Researcher: Which surface does this minibinder cover on the Peptidase S24/S26A/S26B/S26C domain-containing protein from Actinomycetes?

The target sequence is: MITAVRVTGDSMIPALRPGDWLLVRRGAAIRPGDVVVARRPHGLIVKRAFRLTDEGWWVESDNQRAPGRQDSWNFGAVPADDVVGRVVARYWPWPLRLFWRAR

The 79-residue binder starts as: NEDEKFLRDAKFLYDTIAELLADISDDMSPEEVDNLIHPAERIIKNVKKHPLRNSPPAKKALNVAEKALKKLKKVKAKQ

Backbone model:
């Protein structure tokens, strides 16, 4: 199922900026390098998935300089059940940007 | 080429929104419905502005986006 999420922080700059609107495929199988949306106690986060561990997906911010950056270095792996889905596109601002997977 | 990119984007939008259209149901939360109305409206608006809006991929994408928006508004009205 497809849903939409707005980017609210700067942790994924330059790939994504605050105010970007994303299309997310919920329940998609995740691969290393995917941009994902995950559930956290304080709300949804947008991060890059790096590897699947026994405890879930290790996720990292693309912007290593973001103040207050929170990713798996801070909270550990995200359990698979808390990964909402894969970002497939930024649909706003226009024009559309697609997030392809390498084959 | 920007026209080629637009045509590829329109094909992606058709495929993605057709999938969405099949999944819209009365079981969706108000937040889920509202979150999908926004992209549907923005996609329709921007595709309609493009010089190639009458191309087959764009017409197909607009068709499914208009249907998805109508269905989402119907679900919202029941909530």

Modeller: Two binder helices lie across a largely hydrophobic patch of strands and a tryptophan-rich loop, forming salt bridges with two target arginines. Every structure and effect on binding here comes from computation, not experiment.

Researcher: What does F12K do in the binder's first helix?

Modeller: Predicted affinity is far lower. Phe12 rests against the target's Val88, Ala89, Leu96 and Leu98, whereas the lysine design has no reliable bound model. This greasy patch probably accommodates a charge poorly.

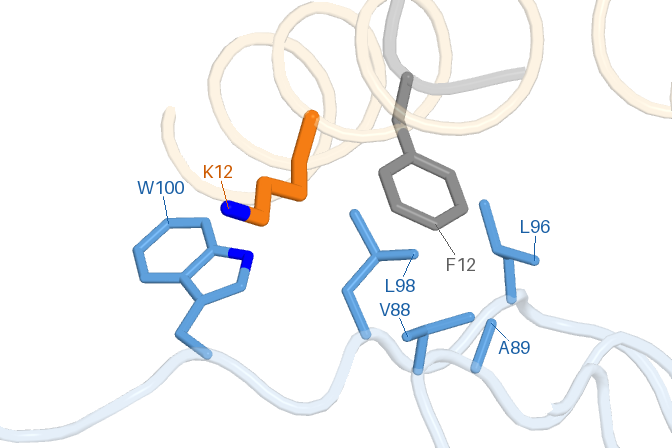
F12K is shown by target Val88, Ala89, Leu96 and Leu98, with the old side chain gray, the new one orange and target residues blue. Dashes in these pictures mark polar contacts in a single prediction; the text goes by what most predictions agree on, which may be fewer bonds.

Researcher: And H38L, in the second helix?

Modeller: Predicted binding is essentially unchanged. His38 touches target Trp21 and Tyr91, hydrogen-bonding to the latter. Leucine keeps only the Trp21 contact, but binder Ile43 now meets Tyr91, which may compensate. The parent sequence keeps histidine.

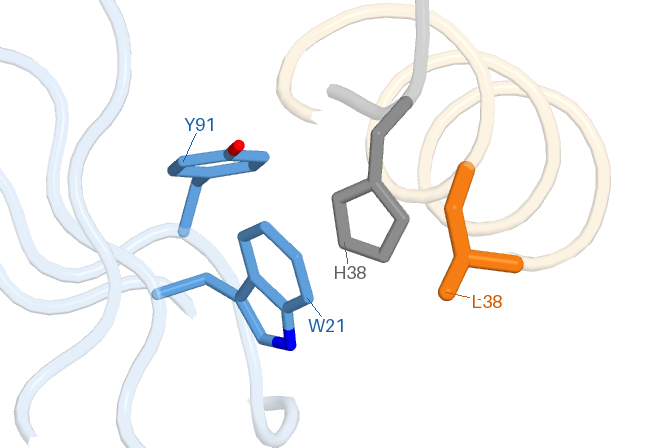
H38L is shown with target Trp21 and Tyr91.

Researcher: What about V47E, further along that helix?

Modeller: It is predicted to diminish binding. Both valine and glutamate merely graze target Trp94, so local contacts explain little. Elsewhere, binder Lys5 and Phe12 lose their contacts with target Leu96 while binder Asp9 gains target Leu98, suggesting that the first helix shifts.

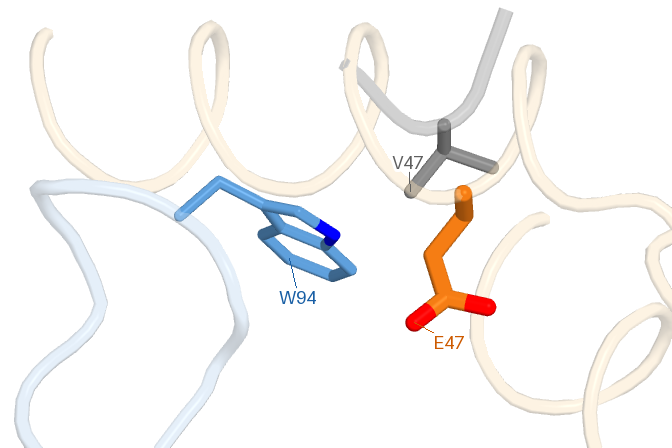
V47E is shown beside target Trp94.

Researcher: How do L13P and R42N fare together, one in each helix?

Modeller: Predicted binding is sharply reduced. In the parent sequence, Leu13 contacts target Leu96 and Arg42 lies against target Tyr91 and Trp92; this design cannot be placed with confidence. Proline may disrupt the helix and asparagine may be too short, but their effects are not separated.

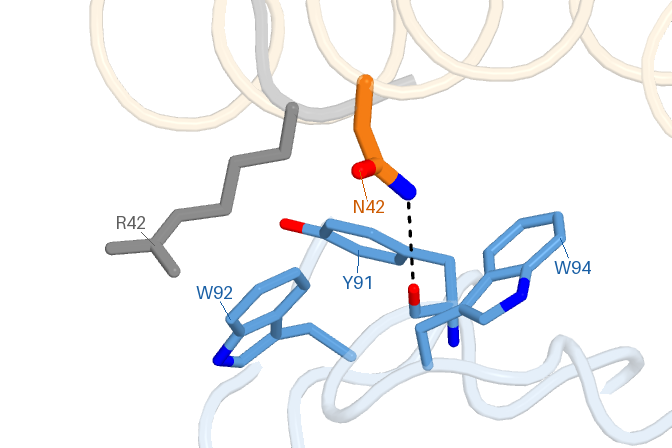
R42N is shown with target Tyr91, Trp92 and Trp94.

Researcher: What happens with F12Y?

Modeller: Predicted affinity is lower. Tyrosine hydrogen-bonds to the backbone of target Val88, but of phenylalanine's packing partners it retains only target Leu98, which binder Asp9 now also touches. The hydroxyl's bond apparently does not repay the lost hydrophobic contact.

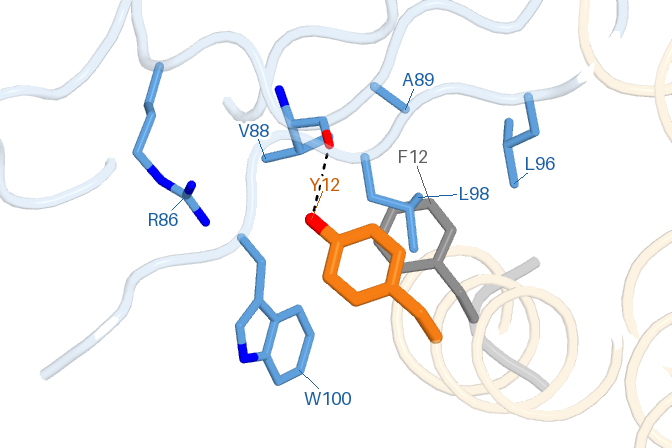
F12Y is shown among target residues including Val88, Ala89, Leu96 and Leu98.

Researcher: And its neighbour, L13N?

Modeller: That is predicted to diminish binding greatly. Leucine sits against target Leu96, while asparagine yields no dependable complex. A small polar group probably suits that nonpolar neighbour badly, and it may also weaken the helix.

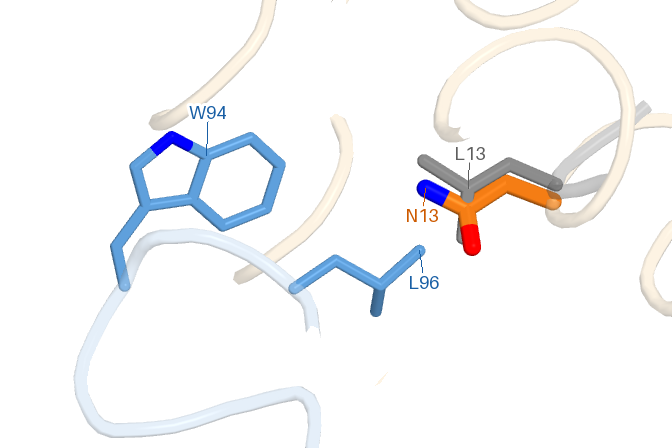
L13N, overlaid on the parent's pose, is shown with target Trp94 and Leu96.

Researcher: What comes of pairing L20N in the first helix with H38E in the second?

Modeller: Predicted affinity is much lower, and the binding arrangement becomes uncertain. Leu20 normally covers target Ile2, and His38 engages target Trp21 and Tyr91. Losing a hydrophobic contact or putting an acid beside aromatic rings could each be responsible.

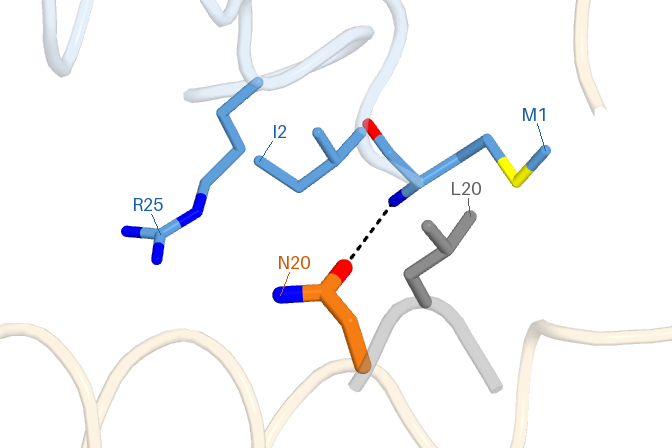
L20N is shown with target Met1, Ile2 and Arg25.

Researcher: How about N35L, in the second helix?

Modeller: Predicted binding is improved, and this design becomes the parent sequence. Asparagine only skims target Ala4; leucine lightly brushes target Thr3 and Trp21 too, and binder Val47 settles against target Trp94. The helix may sit better, though such faint local contacts leave the cause unclear.

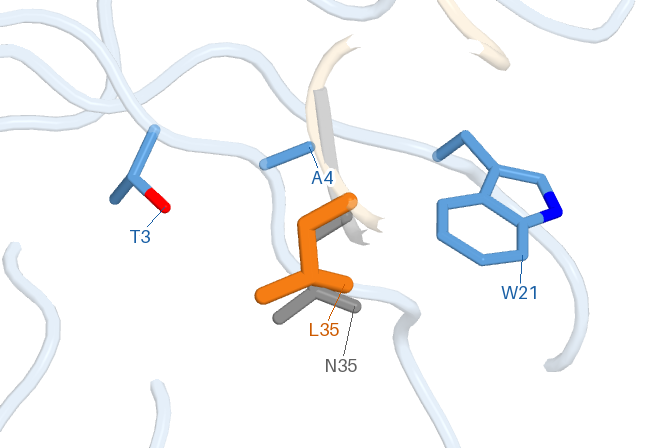
N35L is shown with target Thr3, Ala4 and Trp21.

Researcher: What does L36Q do next door?

Modeller: Predicted affinity is lower. Leucine's packing against target Thr3 gives way to a hydrogen bond from glutamine to the backbone of target Ile2, and binder Val47 loses target Trp94. Nonpolar fit seems worth more here than the new bond.

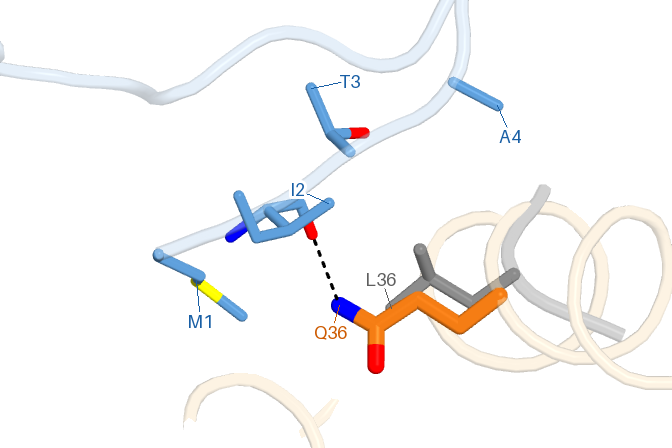
L36Q is shown with target Met1, Ile2, Thr3 and Ala4.

Researcher: And H38D with N46M, both in the second helix?

Modeller: Together they are predicted to diminish binding severely. Asp38 still hydrogen-bonds to target Tyr91 but lacks histidine's packing against that ring and target Trp21. Met46 touches target Trp94 as asparagine does, while binder Val47 loses it. Reduced contact with the aromatics is a plausible cause, though neither mutation is isolated.

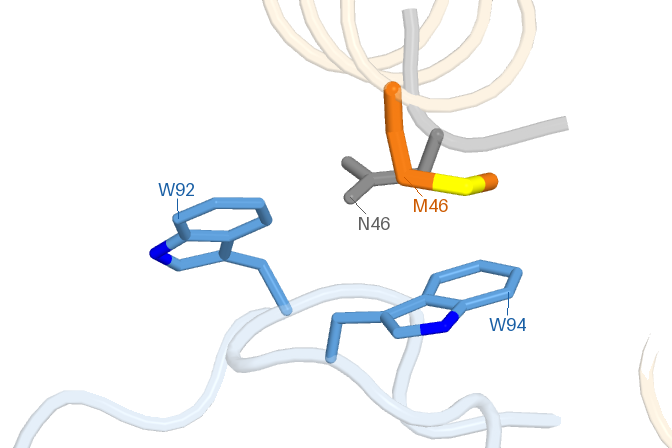
N46M is shown with target Trp92 and Trp94.

Researcher: What about P39R with N46W, on the same helix?

Modeller: Predicted affinity is far lower. Pro39 nestles against target Ala4, Leu23 and Tyr91, and Asn46 meets target Trp94, but with both replaced no trustworthy pose emerges. Either bulky newcomer might crowd the interface, and arginine also brings charge to a nonpolar spot.

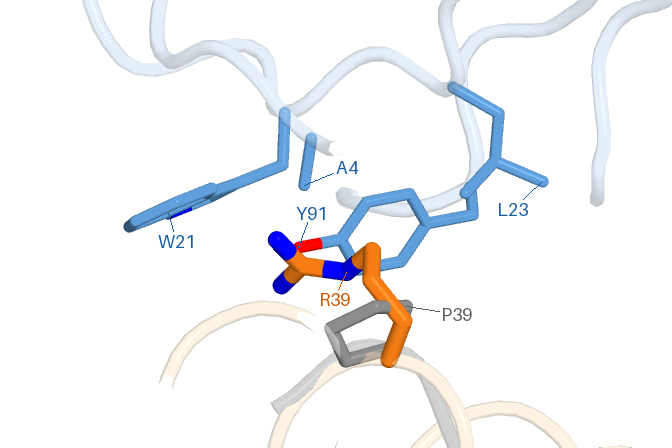
P39R, overlaid on the parent's pose, is shown with target Ala4, Trp21, Leu23 and Tyr91.

Researcher: How does R42K fare, between those positions?

Modeller: It is predicted to boost binding, and it joins N35L in the parent sequence. Lysine lies against target Tyr91 and Trp92 just as arginine does. Both offer a long, positively charged chain that suits aromatic rings, so the contacts do not explain the gain.

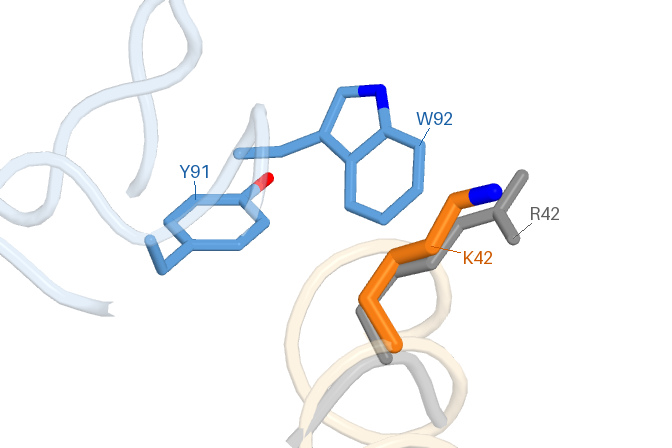
R42K is shown with target Tyr91 and Trp92.

Researcher: And P39F?

Modeller: Predicted binding stays about the same, so proline remains. Phenylalanine keeps target Leu23 and Tyr91, while binder Leu35 takes over target Ala4. Binder Glu19 and Leu20 lose target Ile2, and binder Asp23 loses target Met1. A large ring seems tolerable, with some rearrangement.

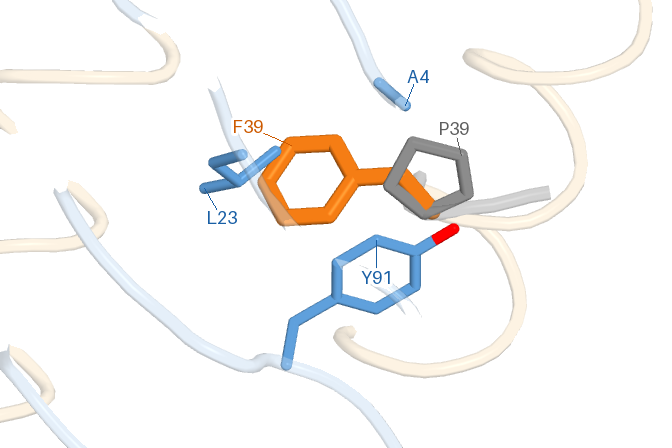
P39F is shown with target Ala4, Leu23 and Tyr91.

Researcher: What happens with L35N and P39A together?

Modeller: Predicted affinity is higher, and both enter the parent sequence. Of proline's target partners, alanine keeps only Tyr91, which binder Ile43 now also contacts. Where Leu35 just grazes target Ala4 and Trp21, the restored Asn35 packs against both and hydrogen-bonds to the Ala4 backbone. Alanine may let the helix seat asparagine more closely than at the start, but the result belongs to the pair.

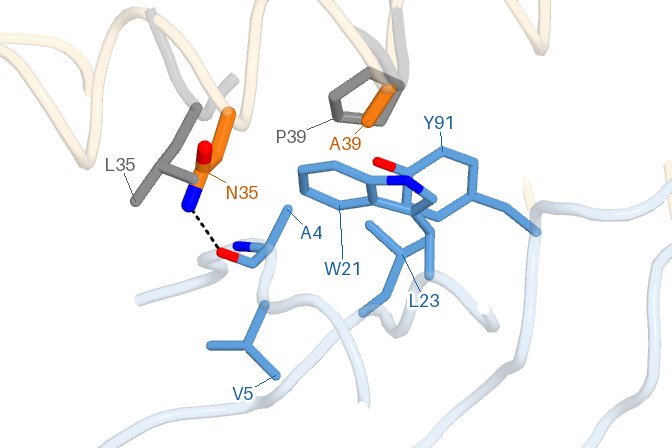
P39A and L35N are shown with target Ala4, Val5, Trp21, Leu23 and Tyr91.

Researcher: What about H38D with N46S?

Modeller: Predicted binding is reduced. Aspartate scarcely reaches target Trp21 and Tyr91, giving up histidine's packing and hydrogen bond, while serine preserves the contact with target Trp94. Binder Leu13 gains that tryptophan, but binder Arg8 loses target Trp100. The contacts point toward position 38 without proving it responsible.

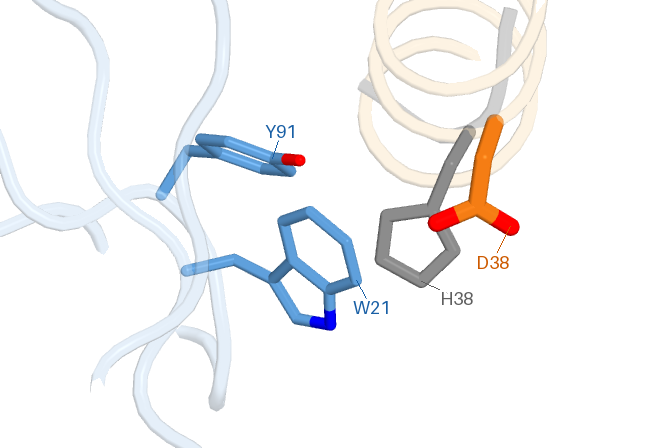
H38D is shown with target Trp21 and Tyr91.

Researcher: And L36F?

Modeller: Predicted affinity is much lower. Phenylalanine keeps leucine's contact with target Thr3 and adds target Ile2, but binder Leu20 loses Ile2 and binder Ile43 loses target Tyr91. The ring may wedge other contacts apart. Taken with L36Q, this suggests that both shape and nonpolar character matter here.

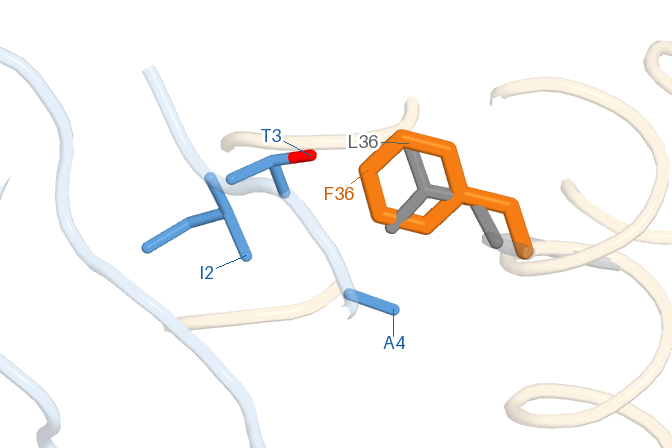
L36F is shown with target Ile2, Thr3 and Ala4.

Researcher: Which design is best overall?

Modeller: The one carrying P39A and R42K, with position 35 back to asparagine. Its predicted affinity is far higher than the starting design's, and its interface is modelled with confidence.

Its sequence is: NEDEKFLRDAKFLYDTIAELLADISDDMSPEEVDNLIHAAEKIIKNVKKHPLRNSPPAKKALNVAEKALKKLKKVKAKQ

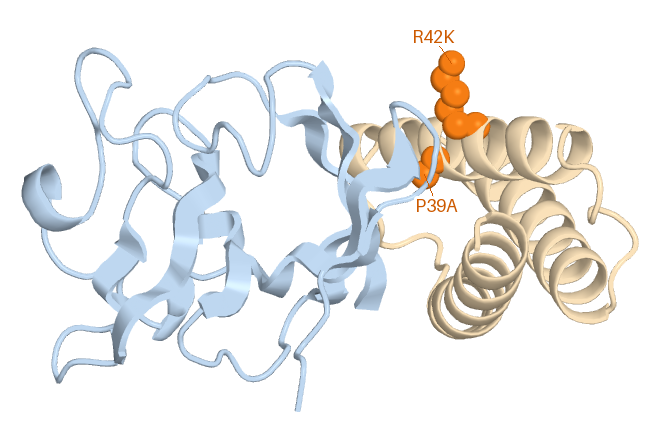
The whole final complex is shown with the target pale blue, the binder pale orange and the side chains changed by P39A and R42K as orange spheres.

Researcher: So what does this target want from a binder?

Modeller: On the first helix, the predictions favor hydrophobic side chains: Phe12 on the target's Val88, Ala89, Leu96 and Leu98, and Leu13 on Leu96. Binder Leu20 covers target Ile2, while binder Glu19 and Glu32 pair with target Arg25 and Arg26, though none of these three is mutated alone.

On the second helix, they favor Leu36 against target Thr3, and Asn35 bonding to the target backbone in combination with a small Ala39. The target's aromatics Trp21, Tyr91, Trp92 and Trp94 are met by binder His38, Lys42, Ile43, Asn46 and Val47, with leucine tolerated at 38.

They disfavor lysine or tyrosine at binder position 12, asparagine at 13, glutamine or phenylalanine at 36, and glutamate at 47. Proline at 13, acids at 38 and arginine at 39 are suspect, but appear only in paired mutations. Above all, they favor keeping hydrophobic packing over trading it for a hydrogen bond.